The target is DOPA 4,5-dioxygenase, and the binder is an antibody Fv made of heavy-chain and light-chain variable domains.

Target sequence: MNDKAAPYHAHIYYTLAHRAVAEDLHRRLGELKEAAGIAPILFVGQLRDRKVGPHPIPQFEIHFTKEKLGVIVPILESSGLTALVHPLTDDDLADHTSLAQWIGEPIELDLAPLDPPGMNKGVARFGKTDF

Starting design: VH: EVQLVQSGAEVKKPGASVKVSCKASGYGFEIYMSHWVRQAPGQGLEWIGGINVFLDTAKYRRKFQGRVTMTADTSTSTVYMELSSLRSEDTAVYYCTRTDLESYGYYFDYWGQGTLVTVSS VL: DVQVTQSPSSLSASVGDRVTITCRSSQSTKNFFGIYLVSWYLHKPGKAPQLLIYGASTRASGVPDRFSGSGSGTDFTLTISSLQPEDFATYYCLQYNGNLYTFGQGTKVEIK

Folding the sequences together gives this model.
């Protein structure tokens, strides 16, 4: 079992009034993806200025494997932005609740659009697209 | 193979500033967090602050806020700590350290050799 | 801010003794895997601090197995099962919370 390769998402939240902070972080994470000898980030999603899925405010997402948490989490903790870090399992609800960790002030998610057990579309999208 | 090599001892007068350097080697410097810890004579270890080199952003213990600045130069793999408005209580050995990747940024695995800063009139 | 208190502040012991040091914090913090964000360091005059224990109970590489860590919640313990001459030093716990690191005040272990 390759636990090191277990898939993770992080969602980085922002307000439209402070979008510039998120834009700068997004650009920097894109540079880390492209230039890193470690390759810590597999995918950097688009800035989503509207509600998407369970995320009630603007955000973008990044995809990485479990072994890269030690690189990613300190960056997010130092960013000044709220972030949600979660695994991708076959239980989308657990991924966003009991298995999730918040950086900064937690946001109340809209849990209604989450996938049923065994049907988590996020698993198929990992490393490829944000939706 | 990981090494943190600090600048040499400093003697300063009250009211002056000191800037201590810490040159890193043997690891991907720009993606690690770096920290400064000090020990005054007869006192315990005290965390001063840390810098996320990738973001070039720092956080400081409240007691040092306004007197300390941490910076990094990725071209030389060096972090700096500058402490201003020095007082005799700032006499201490200053250590740089880093967080380990396996800790997810939470504990200090390698340390510099320390830099003695003496503040005397 | 998190308060971290070690007990005792100092102790006297002989080679071969079992030594127990406690660390209590005002708050509890875990990582994503439910591991407590507590680490232990050894510090001798003229030397850099040395990591002994991380994640409350995991020995760092190269640390002798006479050192062990335990605890949960806000109460943590470092144990030295049979004190050796090189173990006379000051020991510190460190806790991370809210992007801040807080050392305990230290426990000086002295030869009796």
């Amino acid at each position: 079992m390759n636990d090191k390769a277990a898939p993770y998402h992080a969602h980085i939240y922002y307000t439209l009034a402070h979008r510039a902070v998120a834009e700068d972080l997004h650009r920097r994470l894109g540079e880390l993806k492209e230039a890193a000898g470690i390759a810590p980030i597999l995918f950097v999603g688009q800035l989503r200025d509207r509600k998407v899925g369970p995320h009630p405010i603007p955000q973008f997402e990044i995809h990485f494997t479990k072994e890269k948490l030690g690189v990613i989490v300190p960056i997010l903790e130092s960013s000044g932005l709220t972030a949600l870090v979660h695994p991708l399992t076959d239980d989308d609800l657990a991924d966003h609740t009991s298995l999730a960790q918040w950086i900064g002030e937690p946001i109340e998610l809209d849990l209604a659009p989450l996938d049923p057990p065994g049907m988590n579309k996020g698993v198929a999208r990992f490393g490829k697209t944000d939706f | 193979e990981v090494q943190l090599v600090q600048s040499g001892a400093e003697v300063k007068k009250p009211g002056a500033s000191v800037k201590v350097s810490c040159k890193a080697s043997g690891y991907g410097f720009e993606i690690y967090m770096s920290h400064w810890v000090r020990q005054a004579p007869g006192q315990g270890l005290e965390w001063i602050g840390g810098i996320n080199v990738f973001l070039d952003t720092a956080k400081y213990r409240r007691k040092f806020q306004g007197r300390v600045t941490m910076t990094a130069d990725t071209s030389t793999s060096t972090v700096y700590m500058e402490l201003s408005s020095l007082r005799s209580e700032d006499t201490a050995v200053y250590y740089c350290t880093r967080t380990d990747l396996e800790s997810y940024g939470y504990y200090f695995d390698y340390w510099g050799q320390g830099t003695l800063v003496t503040v005397s009139s | 801010d998190v308060q971290v208190t070690q007990s005792p502040s100092s102790l006297s012991a002989s080679v071969g003794d079992r030594v127990t040091i406690t660390c209590r914090s005002s708050q509890s913090t875990k990582n994503f895997f439910g591991i407590y964000l507590v680490s232990w360091y050894l510090h001798k005059p003229g030397k850099a601090p040395q990591l002994l224990i991380y994640g409350a109970s995991t020995r760092a590489s190269g640390v002798p197995d006479r050192f062990s860590g335990s605890g949960s919640g806000t109460d943590f313990t470092l144990t030295i099962s049979s004190l050796q001459p090189e173990d006379f030093a000051t020991y510190y716990c460190l806790q991370y919370n809210g992007n801040l690191y807080t050392f305990g005040q230290g426990t000086k272990v002295e030869i009796k």

The site is mostly helical. One stretch of the target runs from K66 to S79, and another supplies L25, R28, L29 and L32. Strand residues Y8, V85 and Q101 and loop residues I38, L99 and A100 complete the surface.

Every structure and binding outcome here is computed, not measured. Each design is built on the best so far, the incumbent, and compared with it. Residues are numbered sequentially along each chain, without an antibody numbering scheme.

Problem: Heavy-chain G105, in CDR-H3, only grazes target G70. What happens when G105F gives it a ring?

Solution: The change is predicted to weaken binding, so the starting design remains the incumbent. The variant has no reliable bound model from which to read contacts. The loop may lack room for a ring, or may need glycine's backbone flexibility.

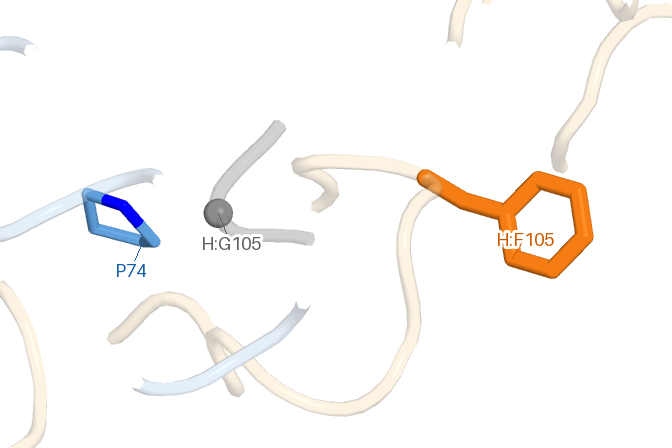
Heavy-chain G105F is laid onto the earlier design's pose near target P74, with the old side chain gray, the new one orange and the target blue. Here and below, any dashes link polar atoms that lie close in one sampled model; only those that persist from model to model count as bonds in the text.

Problem: Heavy-chain L55, in CDR-H2, rests against target I75 and S78. How does L55F fare?

Solution: It is expected to hurt badly, and leucine stays. The model cannot place this antibody with confidence. Both side chains are hydrophobic, so the ring's size or shape is the likely trouble.

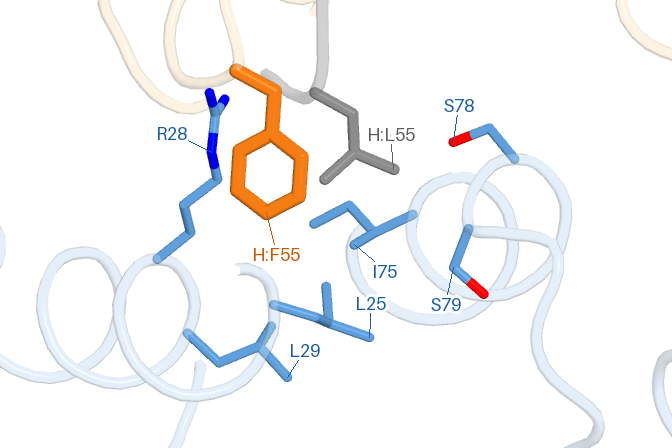
Heavy-chain L55F is shown with target L25, R28, L29, I75, S78 and S79.

Problem: Heavy-chain G28, in CDR-H1, makes no lasting contact with the target. What does G28T do?

Solution: Binding is predicted to strengthen, and this design becomes the incumbent. Threonine makes no lasting contact either, and the backbone hydrogen bond between heavy-chain F54 and target R28 disappears. The contacts do not explain the gain, though replacing a flexible glycine might steady the loop.

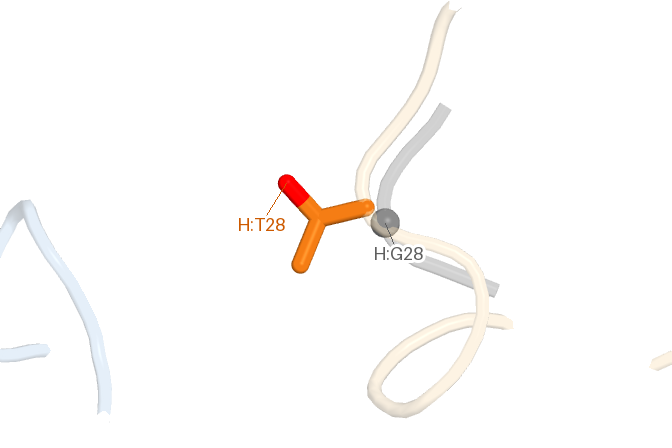
Heavy-chain G28T is shown with no target residue near enough to draw.

Problem: What if heavy-chain L55, still against target I75 and S78, becomes its isomer through L55I?

Solution: Predicted binding is essentially unchanged, and the incumbent keeps leucine. Isoleucine retains both contacts and adds target R28 and S79, while heavy-chain Y104 gains a hydrogen bond to the backbone of target K66. An aliphatic side chain of the same size seems to do the same job, and the added contacts bring no clear benefit.

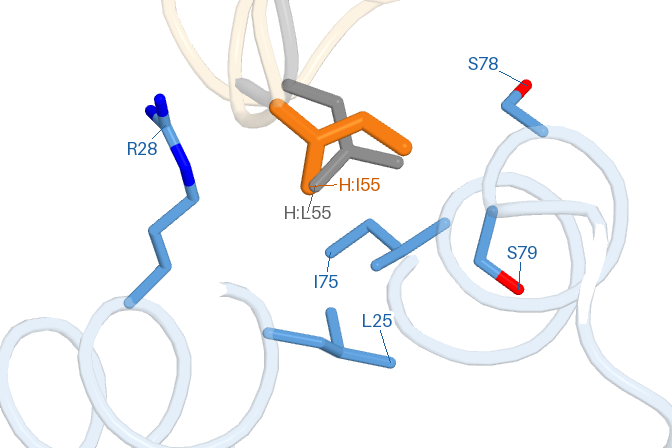
Heavy-chain L55I is shown with target L25, R28, I75, S78 and S79.

Problem: Heavy-chain L55G removes the side chain that meets target I75 and S78. What follows?

Solution: The change is predicted to weaken binding sharply and is dropped. No dependable bound arrangement emerges. Glycine probably leaves target I75 uncovered, and it may also loosen the loop.

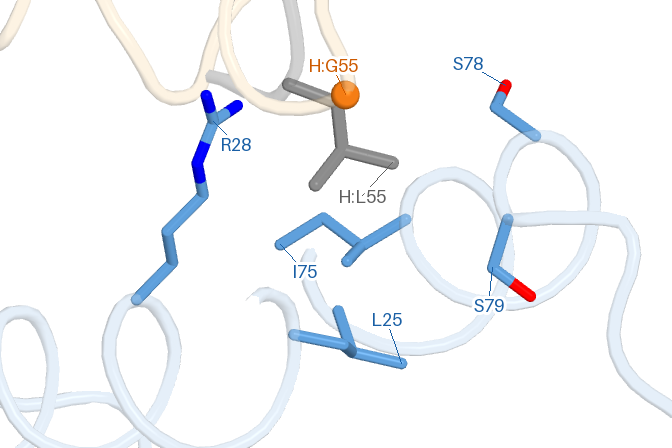
Heavy-chain L55G appears beside target L25, R28, I75, S78 and S79.

Problem: Heavy-chain L55 touches both nonpolar I75 and polar S78 on the target. How does L55T, with a methyl and a hydroxyl, compare?

Solution: Threonine is expected to hurt greatly, so the incumbent stands. The complex is too uncertain to inspect, but the comparison with isoleucine is useful. Both branch at the beta carbon, which points to threonine's smaller size or polarity as the likely cause.

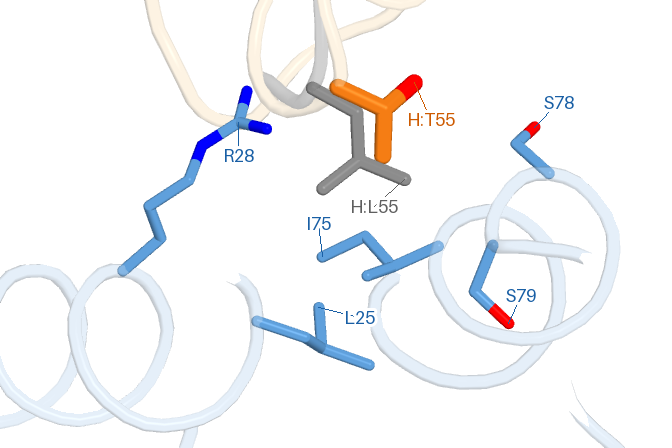
Heavy-chain L55T is drawn among target L25, R28, I75, S78 and S79.

Problem: Light-chain F33, in CDR-L1, lies against target K66 and L69. What comes of enlarging its ring with F33W?

Solution: Predicted binding stays about level, and the change is not kept. Tryptophan touches the same residues, and the backbone hydrogen bond between heavy-chain F54 and target R28 returns. There appears to be room for a larger ring but little use for it.

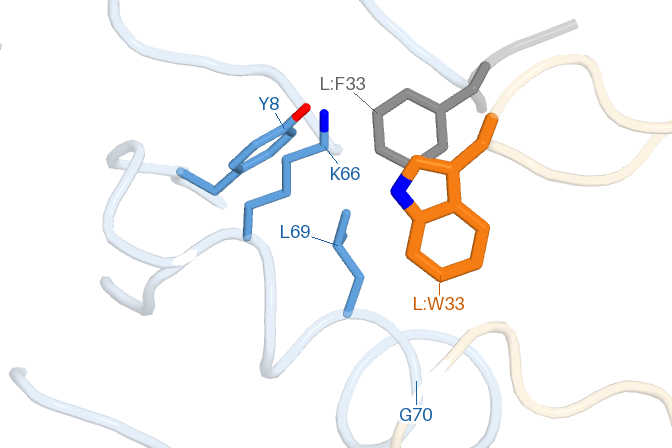
Light-chain F33W is shown with target Y8, K66, L69 and G70.

Problem: Light-chain F33L swaps that ring on target K66 and L69 for a smaller aliphatic group. What is the effect?

Solution: Leucine is expected to help, and it joins heavy-chain G28T in the incumbent. It keeps target K66 but lets go of L69. Next door, light-chain F32 trades target V73 and V85 for Y8. Heavy-chain L55 reaches target S79, and heavy-chain F54 regains its backbone hydrogen bond with target R28.

That bond also returns with tryptophan, so it is unlikely to explain the gain alone. The smaller side chain may let its neighbours settle more comfortably.

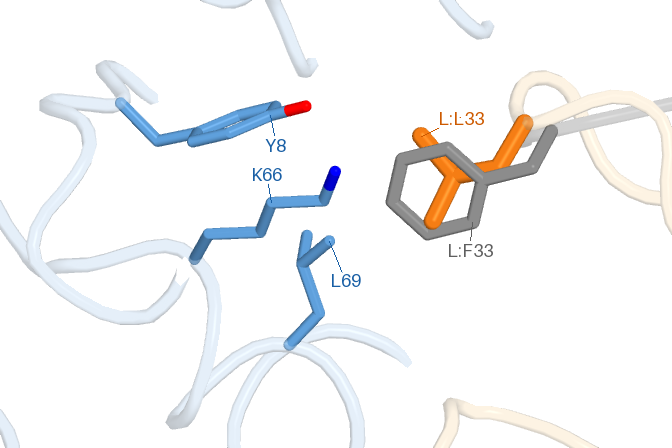
Light-chain F33L is shown with target Y8, K66 and L69.

Problem: Heavy-chain L55 now contacts target I75, S78 and S79. How does L55Y do in this setting?

Solution: The prediction is much weaker binding, and leucine is retained. No trustworthy placement is found. As with phenylalanine, a rigid ring probably fits poorly here, and a hydroxyl near the target's serines does not appear to compensate.

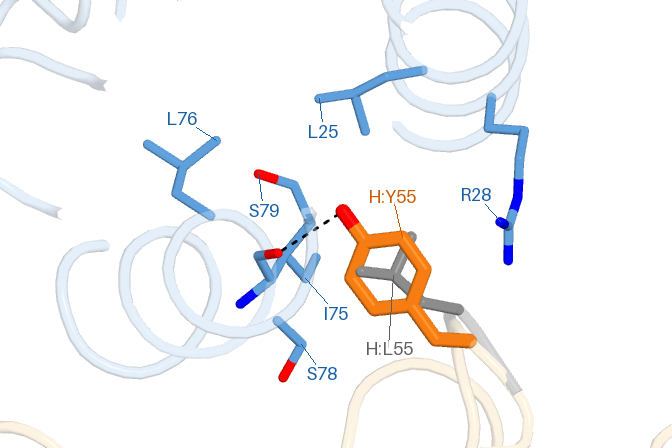
Heavy-chain L55Y appears with target L25, R28, I75, L76, S78 and S79.

Problem: Light-chain Y96, in CDR-L3, hydrogen-bonds to target E77. What happens when Y96S puts the hydroxyl on a shorter side chain?

Solution: This is predicted to weaken binding, so tyrosine stays. Serine has no stable contact with the target. Light-chain F32 also shifts, leaving target Y8, L69 and A100 for V73, V85 and a backbone hydrogen bond with Q101. The simplest reading is that serine cannot reach the glutamate.

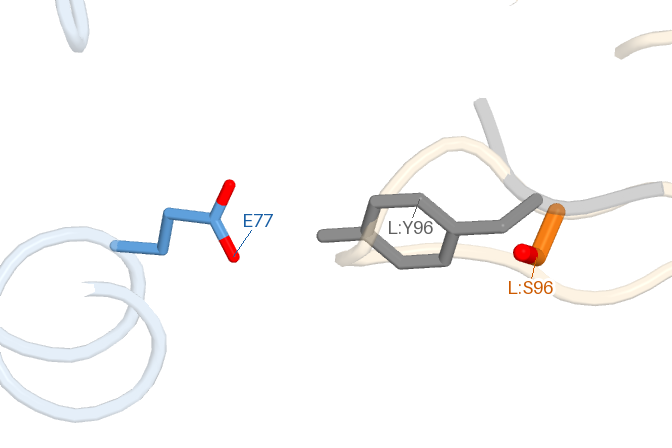
Light-chain Y96S is shown with target E77.

Problem: Heavy-chain L101, in CDR-H3, leans on target V71. What does the polar replacement L101N do?

Solution: Asparagine is predicted to strengthen binding and is carried forward. It touches target G70 as well as V71, while light-chain N99 loses a hydrogen bond to the backbone of target E77. The compact amide may sit more easily against this part of the helix, but no new hydrogen bond appears, so the reason is uncertain.

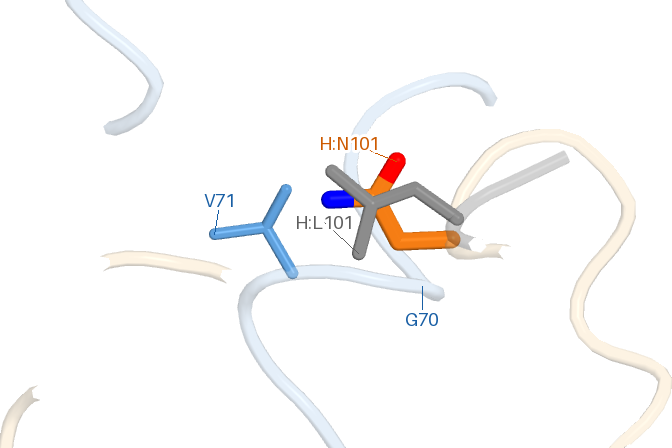
Heavy-chain L101N is drawn beside target G70 and V71.

Problem: Light-chain N99, in CDR-L3, now only brushes target E77. How does N99L fare?

Solution: The change is expected to help, giving a new incumbent. Leucine sits against target E77, and heavy-chain F54 picks up target L29. Glutamate has a nonpolar stem beneath its charged tip, and leucine may cover that stem while leaving the tip free for hydrogen bonds.

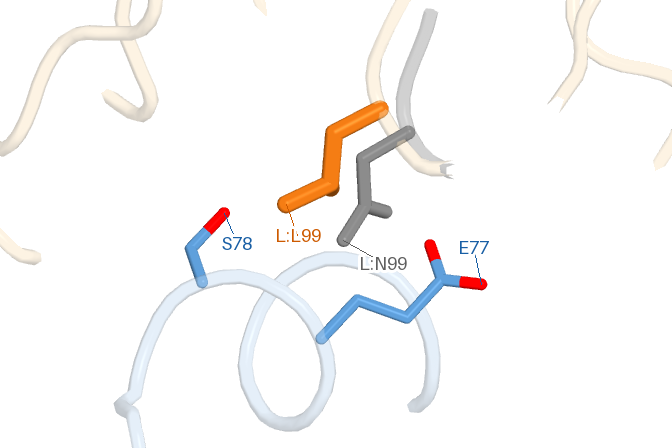
Light-chain N99L is shown with target E77 and S78.

Problem: Light-chain F32, in CDR-L1, contacts target Y8, L69 and Q101. What does F32L do there?

Solution: It makes little difference to predicted binding, and the incumbent holds. Leucine keeps target Y8 and Q101 and exchanges L69 for A100. Light-chain L33 takes up target L69 and heavy-chain Y106 meets target P74, while heavy-chain N101 loses target G70. These shifts may roughly cancel.

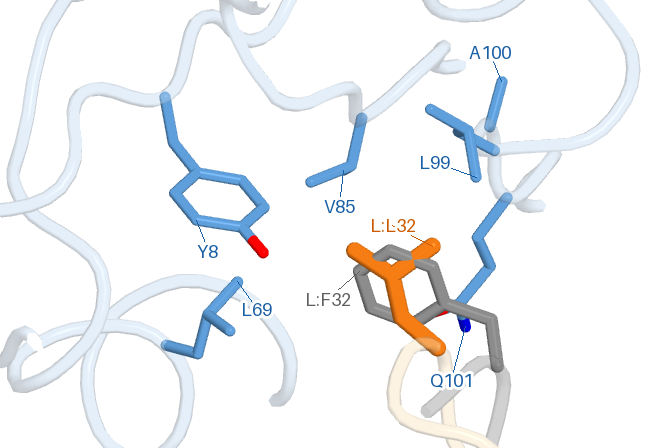
Light-chain F32L appears with target Y8, L69, V85, L99, A100 and Q101.

Problem: Light-chain F32Q puts an amide where the ring meets target Y8, L69 and Q101. What results?

Solution: Binding is predicted to stay about the same, so phenylalanine remains. Glutamine hydrogen-bonds to the backbone of target V85 and L99 and lies against V85 and Q101. Light-chain L33 again gains target L69 and heavy-chain Y106 gains target P74, while heavy-chain F54 loses target L29. The new bonds may only repay the cost of losing the ring and stripping water from the amide.

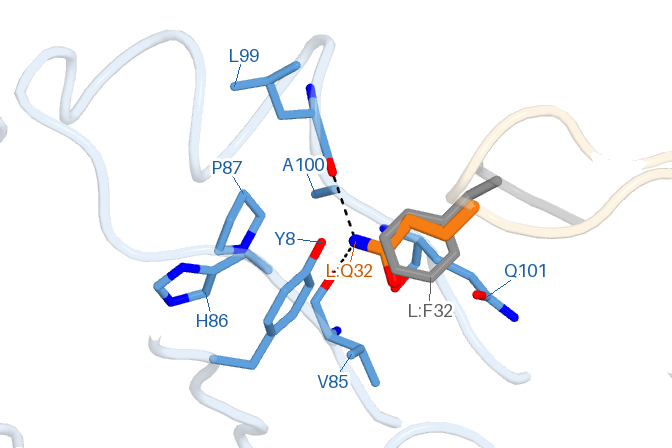
Light-chain F32Q is shown with target residues including Y8, V85, L99 and Q101.

The best design overall carries heavy-chain G28T+L101N and light-chain F33L+N99L. It is predicted to bind far more strongly than the start, and its interface is modelled with confidence.

Final design: VH: EVQLVQSGAEVKKPGASVKVSCKASGYTFEIYMSHWVRQAPGQGLEWIGGINVFLDTAKYRRKFQGRVTMTADTSTSTVYMELSSLRSEDTAVYYCTRTDNESYGYYFDYWGQGTLVTVSS VL: DVQVTQSPSSLSASVGDRVTITCRSSQSTKNFLGIYLVSWYLHKPGKAPQLLIYGASTRASGVPDRFSGSGSGTDFTLTISSLQPEDFATYYCLQYNGLLYTFGQGTKVEIK

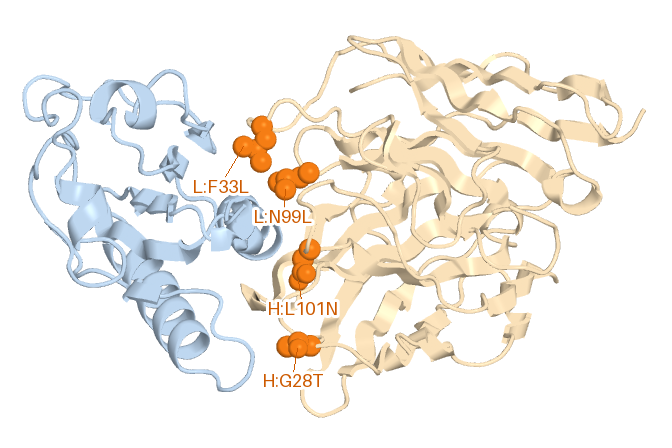
The final complex is shown with the target pale blue, the binder pale orange and the side chains that differ from the start as orange spheres.

So what does this target want? The predictions favor hydrophobic contact around target I75. Heavy-chain F54 lies across target R28, L29, L32 and I75, and heavy-chain position 55 beside it needs a medium aliphatic side chain, leucine or isoleucine. At target E77, the favored arrangement is hydrogen bonds from light-chain Y96 and heavy-chain Y106, with light-chain L99 alongside. Heavy-chain I31, M33, N52 and Y104 add contacts along the same helical stretch, though, like F54 and Y106, they are never varied.

The predictions also favor asparagine at heavy-chain 101, leucine over an aromatic ring at light-chain 33, and threonine at heavy-chain 28, which touches target I38 in the final model. Light-chain 32 is permissive, taking phenylalanine, leucine or glutamine about equally. The changes the predictions argue against are phenylalanine at heavy-chain 105, serine at light-chain 96 and, above all, an aromatic ring, glycine or threonine at heavy-chain 55.